# Nanobody variants against gamma-interferon-inducible lysosomal thiol reductase

The target was gamma-interferon-inducible lysosomal thiol reductase from Ditrysia: MKTLLIVCLIALSYGVLAKNKKADDNKVKIAVYYESLCPDSKKFITTQLAPVWRDFRGLVKVKMVPYGKSTHDKINGNWSFICHHGPDECYGNKIQACVLKDRSLLDTEKMEIVICLMGQASPDKSIDTCLNVVNKASESSKLKRCASGEQGDNLLASYGDKTDSVMRPLGFVPTIIINEVRNSHSTHMTSTYCKLL

The starting nanobody, numbered sequentially along its chain, was: DVQLVESGGGLVQAGGSLRLSCAASGFTVSLYNEYWGRQAPGKGREWVSGIIEIFNIPAYAKSVKGRFTISRDNAKNTLYLQMNNLKPEDTALYYCARLVGGGGGKDYWGQGTQVTVSS

In silico complex, binder last:
């Protein structure tokens, strides 16, 4: 299996001036909307996204959005999730949400952990293996408590709101959105939506 | 064997233009991520421009965006860097690279071509 086919659509939008980060001005933004147990998400992240992120860190900014085709509702004041690949996917999404929001991890460590998890046979059960890759085994208990508790529920719901703002329901997983950022005062944004075939 | 051979460097006056070429052999440029880097005397390596293969889109460093254009010709298996409105600060050894993001393969670099911009 050498090359995944990607079909992309380009959309232009005009709006208010985009705010740019000081040091990251003009980076290509890649947002990946995925789910933890999706074979296509695993294949894209490990074989296509990871080389791009590693090769072009100076030129790209990657945002990972774990949720996919899940749904969430409040039932008796608590979040309830239905995940595309069952309850194990819900946990897998939450552990990745917790990693992505862990203030004790560098952005590079967060990305390497997620890439590692998506390369495992069971991403939902592999947090310890992937924390060892970045020498952060000390984060294990904190992340597992996050993923099993209210914090993880709130984080996944937030990623769900972000996913739903793109499309409800999401038409394909993974969905990749590429936004070009022009100069500090860009008045044009190009959004490219890609589907893995 | 993978080889990357840069050409097209030289001496040019500020405001001028040059086109760099990177002839690739031993791999197909359309199947990999490639980029141009540069190294000025007494300075570290700097990212200049790259092509993100899976999306077929260019990316540029802030210092060159709007002045430099990366492209490739798949029939000639060659990567290009068109450099316009050159400044003395663009003086550097320019090199191309094929990268694999820390996977099982190797990163390859050309030896570079010198660009000197006089004021």
């Amino acid at each position: 299996m050498k090359t995944l086919l990607i079909v992309c659509l380009i959309a232009l939008s005009y709006g208010v001036l985009a705010k740019n980060k000081k040091a990251d001005d003009n980076k290509v933004k890649i947002a990946v909307y995925y789910e933890s147990l999706c074979p296509d998400s695993k294949k894209f992240i490990t074989t296509q996204l990871a080389p791009v992120w590693r090769d072009f860190r100076g030129l790209v900014k990657v945002k990972m959005v774990p949720y996919g085709k899940s749904t969430h509702d409040k039932i008796n004041g608590n979040w309830s999730f239905i995940c595309h690949h069952g309850p194990d996917e819900c946990y897998g999404n939450k552990i990745q949400a917790c990693v992505l929001k862990d203030r004790s991890l560098l952005d590079t460590e967060k990305m390497e952990i997620v890439i590692c998890l998506m390369g495992q046979a069971s991403p939902d059960k592999s947090i310890d293996t992937c924390l060892n890759v970045v020498n952060k085994a000390s984060e294990s208990s904190k992340l597992k408590r996050c993923a099993s508790g209210e914090q993880g529920d709130n984080l996944l719901a937030s990623y769900g709101d972000k996913t739903d703002s793109v499309m409800r329901p999401l038409g394909f997983v993974p969905t990749i959105i590429i936004n070009e950022v022009r100069n500090s005062h860009s008045t044009h944004m190009t959004s490219t939506y890609c589907k893995l075939l | 064997d993978v080889q990357l051979v840069e050409s097209g460097g030289g001496l040019v006056q500020a405001g001028g233009s040059l086109r760099l070429s990177c002839a690739a052999s031993g791999f197909t440029v359309s199947l990999y991520n490639e980029y141009w880097g540069r190294q000025a005397p007494g300075k570290g390596r700097e990212w200049v421009s790259g092509i993100i293969e899976i999306f077929n889109i260019p990316a540029y460093a802030k210092s060159v965006k709007g002045r430099f254009t990366i492209s490739r010709d798949n029939a000639k298996n060659t990567l290009y860097l068109q450099m316009n409105n050159l400044k003395p600060e663009d003086t550097a050894l320019y090199y191309c690279a094929r990268l694999v993001g820390g996977g099982g393969g190797k990163d390859y670099w050309g030896q570079g071509t010198q660009v000197t911009v006089s004021s």

All structures and effects on binding described here were computed by structure prediction, and none was measured at the bench.

## CDR1 and CDR2 around target Phe56

Round 1 changed binder Asn33 to Ile in CDR1 and Ile51 to Glu in CDR2. Asn33 had rested against target Phe56, which Ile51 only grazed. The prediction was that the pair weakened binding, so the start remained the running best. No reliable pose emerged, and neither mutation could be blamed individually.

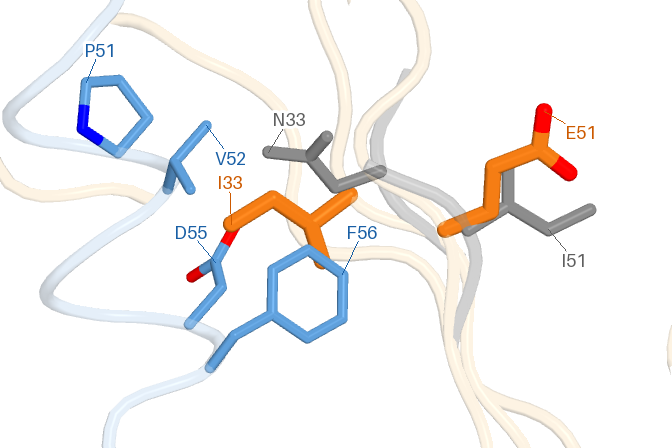
Asn33 to Ile and Ile51 to Glu, overlaid on the earlier pose near target Asp55 and Phe56, with old side chains gray, new ones orange and target residues blue. Here and below, any dashes link polar atoms that lie close in one sampled model; the text goes by what most predictions agree on, which may be fewer bonds.

Round 2 changed Gly50 to Lys in CDR2, where the glycine had lightly touched target Phe56 and Leu59. Introducing lysine was predicted to lower binding sharply. The binder could not be placed with confidence, probably because a long, charged side chain had no room beside those hydrophobic residues.

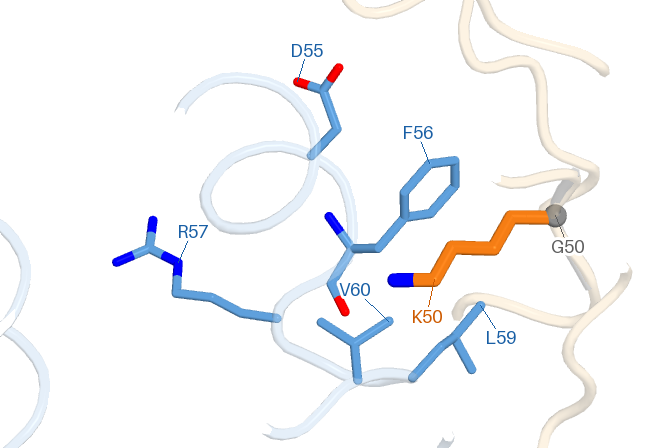
Gly50 to Lys, overlaid on the earlier pose near target Phe56 and Leu59.

Round 3 combined Phe55 to Met in CDR2 with Gly101 to Trp in CDR3. Phe55 had nestled among target Ile30, Phe44, Ile176, Ile178 and Cys194, while the Gly101 backbone hydrogen-bonded to target Asp55. Placed in the running best, the pair shifted predicted binding very unfavorably. With no dependable pose, both a missing aromatic ring and a crowded CDR3 were plausible causes.

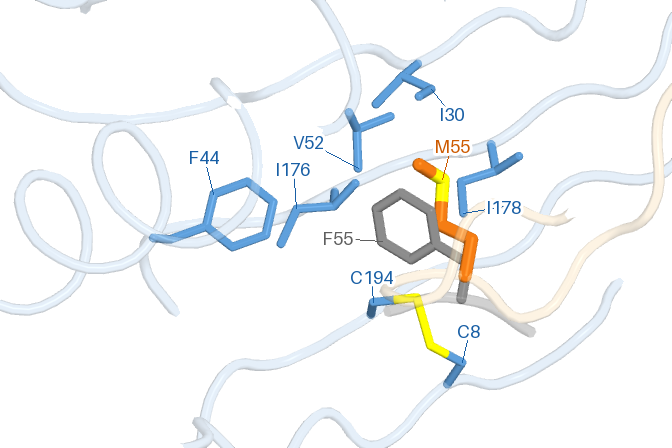
Phe55 to Met, overlaid on the earlier pose among target Ile30, Phe44, Ile176 and Ile178.

## CDR3 and target Asp55

Round 4 changed binder Leu99, which lay against target Asp55, to Asp. With this mutation, recognition of the target was expected to deteriorate badly. The pose was uncertain, but repulsion between neighboring carboxylates was a likely reason.

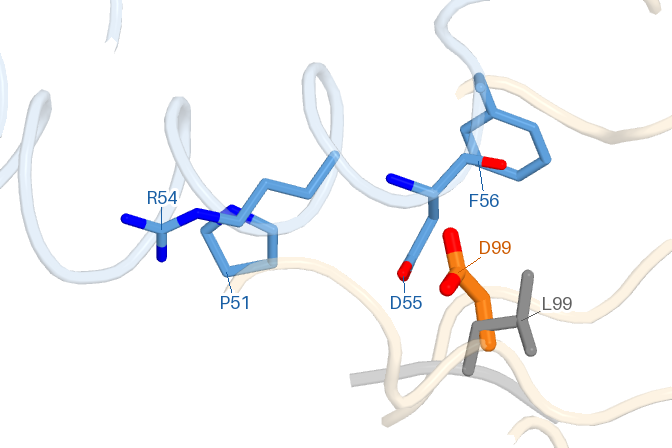
Leu99 to Asp, overlaid on the earlier pose beside target Asp55.

Round 5 changed binder Gly102, which had no consistent target contact, to Asp. The prediction left binding about unchanged, and the mutation was not kept. The aspartate found no steady partner either. Binder Ile54 lost contact with target Ile6, and binder Gly101 lost its hydrogen bond to target Asp55, apparently at little cost.

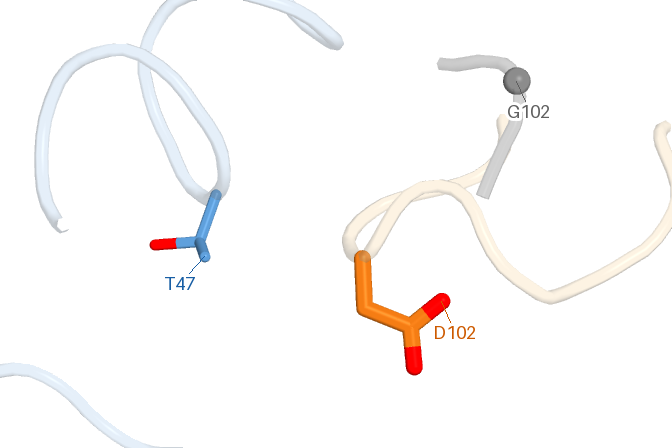
Gly102 to Asp near target Thr47, with the old binder overlaid on the new pose.

Round 6 returned to the leucine beside target Asp55, changing Leu99 to Arg. Introducing arginine left modelled binding much as it was, so leucine stayed. Arg99 formed a salt bridge with Asp55, but the hydrogen bond from binder Gly101 disappeared, and the two effects may have cancelled.

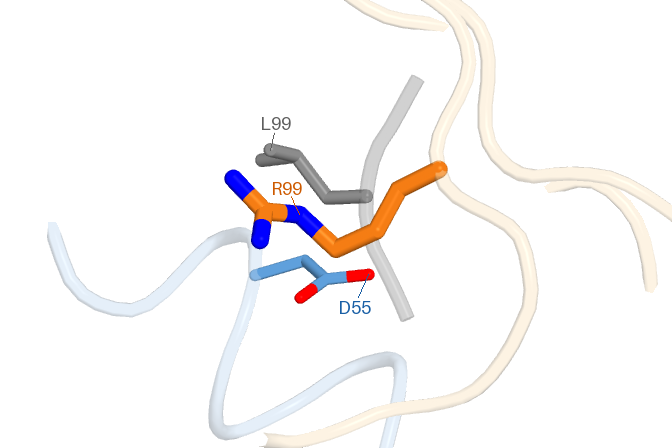
Leu99 to Arg beside target Asp55.

## The hydrophobic surface at target Val52, Phe56 and Ile178

Round 7 changed Tyr35 to Leu in CDR1, where the tyrosine had only brushed target Phe56. In the running best, this shifted predicted binding favorably, and it was carried forward. Leu35 packed against Phe56, and framework Lys65 gained a hydrogen bond to the backbone of target Asn26. The smaller, nonpolar side chain probably fitted the ring better.

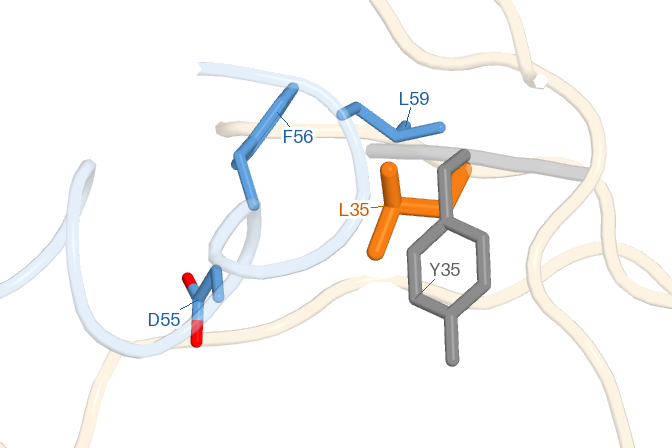
Tyr35 to Leu near target Asp55, Phe56 and Leu59.

Round 8 paired binder Ile52 to Val with Leu99 to Tyr. Ile52 had contacted target Val52 and Phe56, and Leu99 target Asp55. With both made, computed recognition deteriorated severely, and the pair was dropped. No trustworthy pose showed whether lost packing in CDR2 or added bulk in CDR3 mattered more.

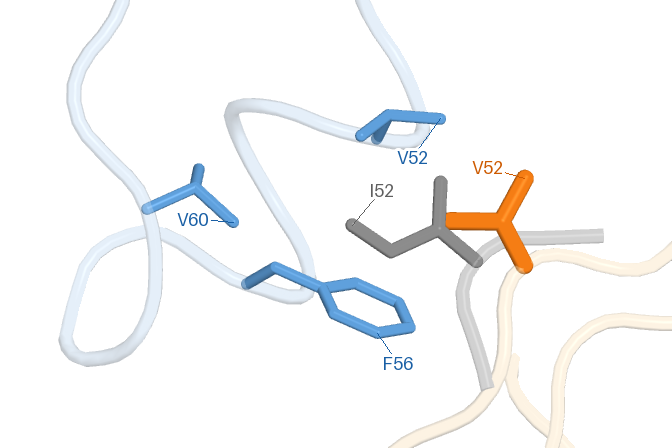
Ile52 to Val, overlaid on the earlier pose near target Val52 and Phe56.

Round 9 changed Ile54 to Leu in CDR2, at a position touching target Ile6, Gln48 and Val52. Binding was predicted to stay about level, so isoleucine was retained. Leu54 exchanged target Ile6 for Phe44, which binder Phe55 stopped touching, and binder Asn33 gained a hydrogen bond to target Asp55. The isomer seemed mostly to redistribute the packing.

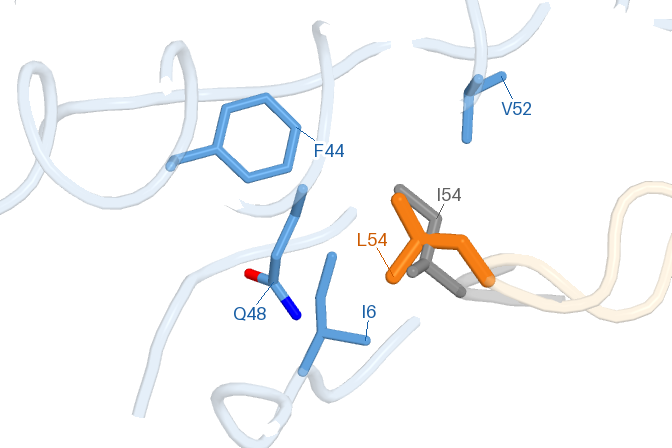
Ile54 to Leu among target Ile6, Phe44, Gln48 and Val52.

Round 10 changed binder Gly50, at the edge of target Phe56 and Leu59, to Val. Introducing valine lowered predicted binding greatly and gave no convincing pose. Since both a charged and a hydrophobic replacement had fared badly, the position probably needed glycine's small size or backbone freedom.

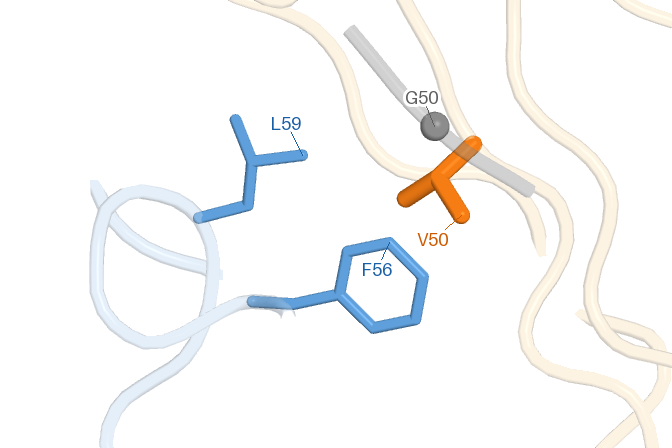
Gly50 to Val beside target Phe56 and Leu59.

Round 11 changed Ile57 to Asn in CDR2, where isoleucine had leaned on target Ile178. Placed in the running best, asparagine moved modelled binding far in the unfavorable direction. The pose was unresolved, but a polar amide was presumably a poor partner for that aliphatic side chain.

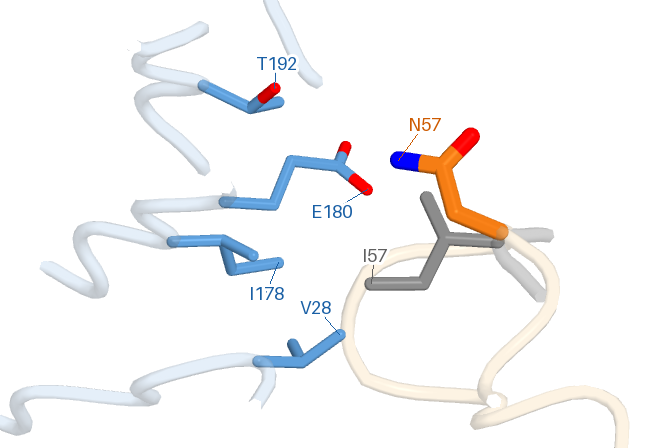
Ile57 to Asn, overlaid on the earlier pose near target Val28, Ile178 and Glu180.

Round 12 changed binder Ile52, seated against target Val52 and Phe56, to Phe. With that substitution, recognition was expected to deteriorate steeply, and isoleucine stayed. No reliable complex was obtained. Hydrophobicity alone seemed insufficient, and the ring may have been the wrong shape for the space.

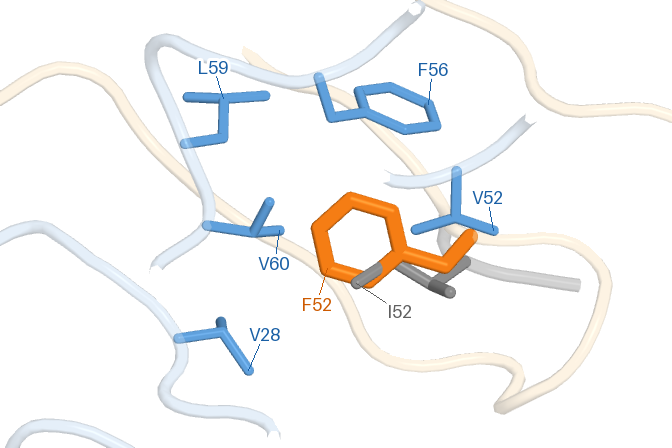
Ile52 to Phe near target Val52, Phe56, Leu59 and Val60.

## The loops around target Asp55 and Phe56

Round 13 changed binder Leu99 to Gly, removing the side chain that lay on target Asp55. The prediction was stronger binding, and this became the running best. Gly99 hardly touched Asp55, but binder Asn33 and the backbone of binder Val100 both gained hydrogen bonds to it. Glycine probably let these polar groups settle around the carboxylate, which might also explain why the bulkier arginine had brought no gain.

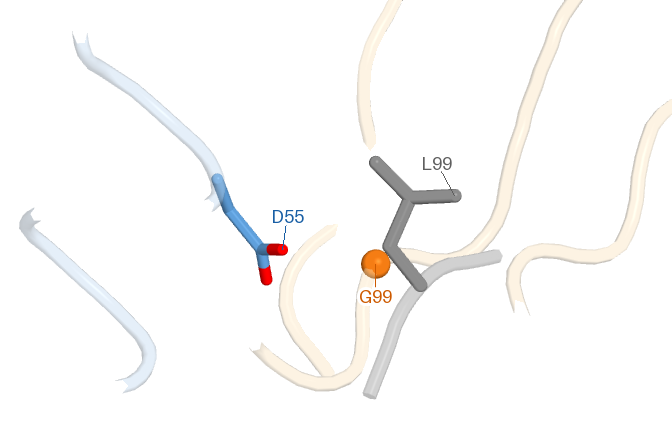
Leu99 to Gly beside target Asp55.

Round 14 combined binder Phe55 to Val with Gly101 to Gln. Phe55 had reached target Ile6, Ile30, Phe44, Ile176, Ile178 and Cys194, and the Gly101 backbone had bonded to target Asp55. Introducing both lowered computed binding drastically, and neither was kept.

Val55 reached only target Ile178, while Gln101 merely skimmed target Met1. The backbone bonds from binder positions 100 and 101 to Asp55 were gone, although binder Leu35 now touched it. Either the emptied hydrophobic patch or the disturbed CDR3 could have accounted for the loss.

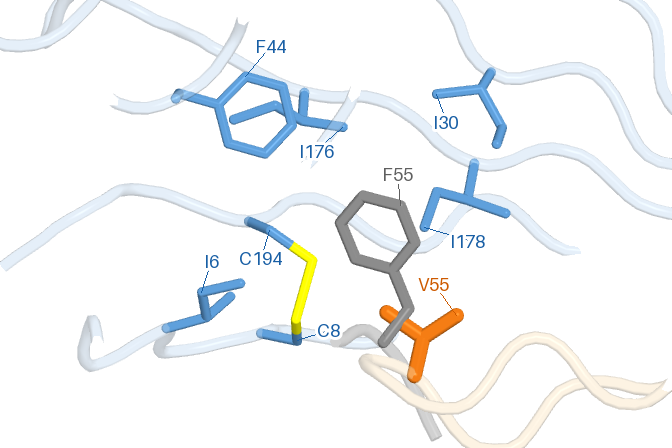
Phe55 to Val among target Ile30, Phe44, Ile176, Ile178 and Cys194.

Round 15 changed Glu34 to Val in CDR1 and Val100 to Gly in CDR3. Glu34 had made marginal contact with target Phe56, and the Val100 backbone had bonded to target Asp55. Added to the running best, the pair shifted predicted binding favorably, and both were carried forward. The new residues made the same contacts as the old, so the contacts did not explain the gain, and neither mutation could claim it alone.

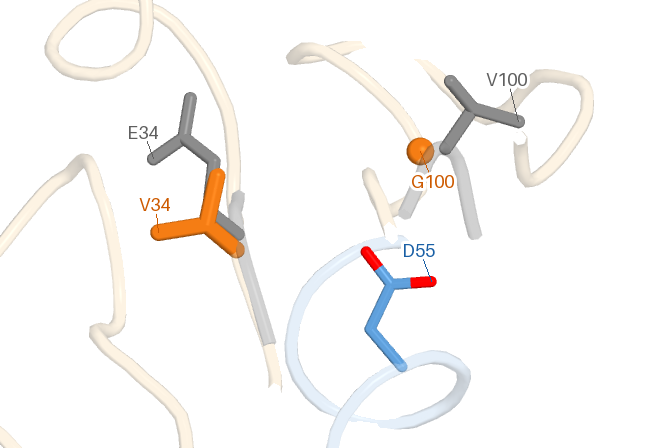
Val100 to Gly and Glu34 to Val, with target Asp55.

Round 16 made two CDR1 mutations, Val29 to Leu and Leu35 to Tyr. Val29 had no lasting target contact, whereas Leu35 sat on target Phe56. With both in place, recognition was predicted to deteriorate greatly, so the running best stood.

Leu29 still had no steady partner, and Tyr35 still packed against Phe56. In the framework, Trp47 gained contact with target Gly58, and Lys65 stopped packing against target Asn26. Round 7 made the tyrosine a suspect, but Leu29 could also have contributed.

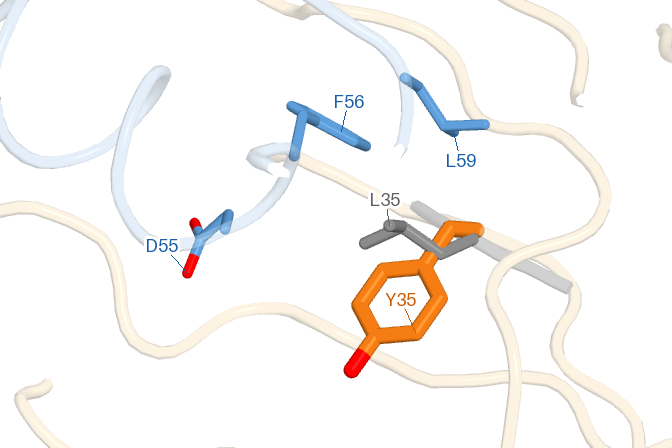
Leu35 to Tyr near target Asp55, Phe56 and Leu59.

## CDR2 and CDR3 along target Pro51, Val52 and Ile178

Round 17 paired binder Ile51 to Pro with Gly102 to Leu. The old residues had just grazed target Phe56 and Pro51, respectively. The prediction was much weaker binding, and the pair was discarded. No pose was credible enough to interpret, though proline might have distorted the start of CDR2, or leucine crowded CDR3.

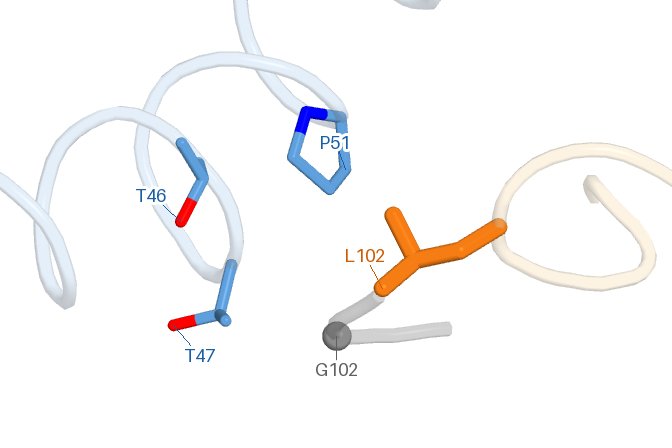
Gly102 to Leu, overlaid on the earlier pose near target Thr46, Thr47 and Pro51.

Round 18 combined binder Ile52 to Val with Ile57 to Tyr. Ile52 had rested on target Val52 and Phe56, and Ile57 on target Ile178. Introducing the pair lowered predicted binding substantially, and it was not kept.

Both positions retained their partners, and Tyr57 also reached target Val28 and Glu180. Packing against target Asn26 passed from binder Lys65 to Lys62. These contacts did not explain the drop, and although Ile52 to Val also featured in round 8, it was never tested alone.

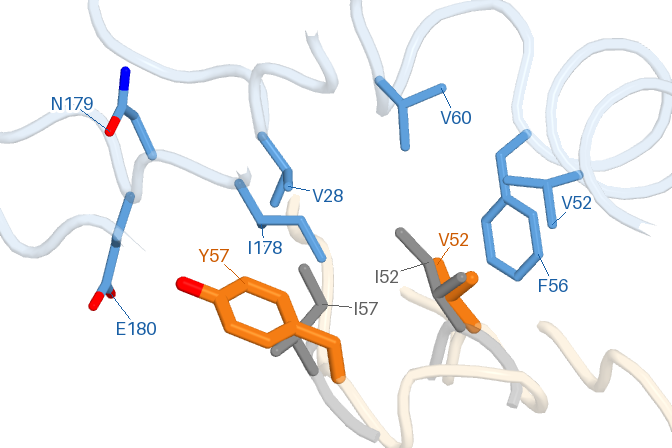
Ile57 to Tyr and Ile52 to Val near target Val28, Val52, Phe56, Ile178 and Glu180.

## The whole interface

The overall best came from round 15 and was predicted to bind far better than the start, with a confidently modelled interface. It carried Glu34 to Val, Tyr35 to Leu, Leu99 to Gly and Val100 to Gly.

Its sequence was: DVQLVESGGGLVQAGGSLRLSCAASGFTVSLYNVLWGRQAPGKGREWVSGIIEIFNIPAYAKSVKGRFTISRDNAKNTLYLQMNNLKPEDTALYYCARGGGGGGGKDYWGQGTQVTVSS

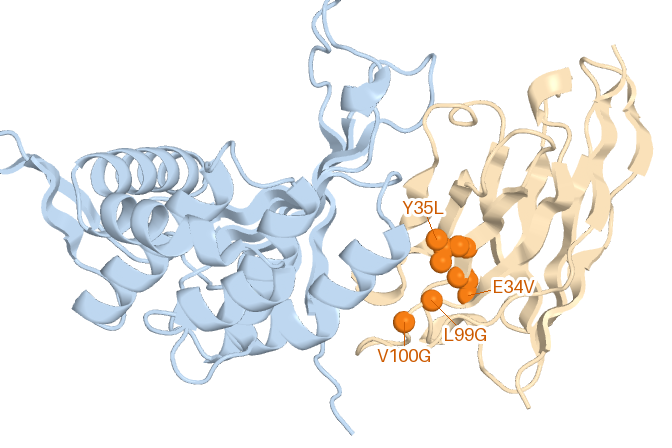
The final complex, with the target pale blue, the binder pale orange and side chains that differ from the start as orange spheres.

The predictions favored a closely fitted hydrophobic CDR2. That meant an aromatic Phe55 in the target patch around Ile30, Phe44 and Ile176, Ile52 against target Val52 and Phe56, and Ile57 on target Ile178, with either Ile or Leu at binder position 54. In CDR1, Leu35 suited target Phe56 better than tyrosine did. Target Asp55 was best served by hydrogen bonds from binder Asn33 and the backbone of a glycine-rich CDR3, whereas a salt bridge offered no net benefit.

On the binder, the predictions argued against replacing Gly50 and against placing a ring at 52, a polar amide at 57 or an acid at 99. Replacing Phe55 or Gly101 also looked risky, although those two were only ever changed together.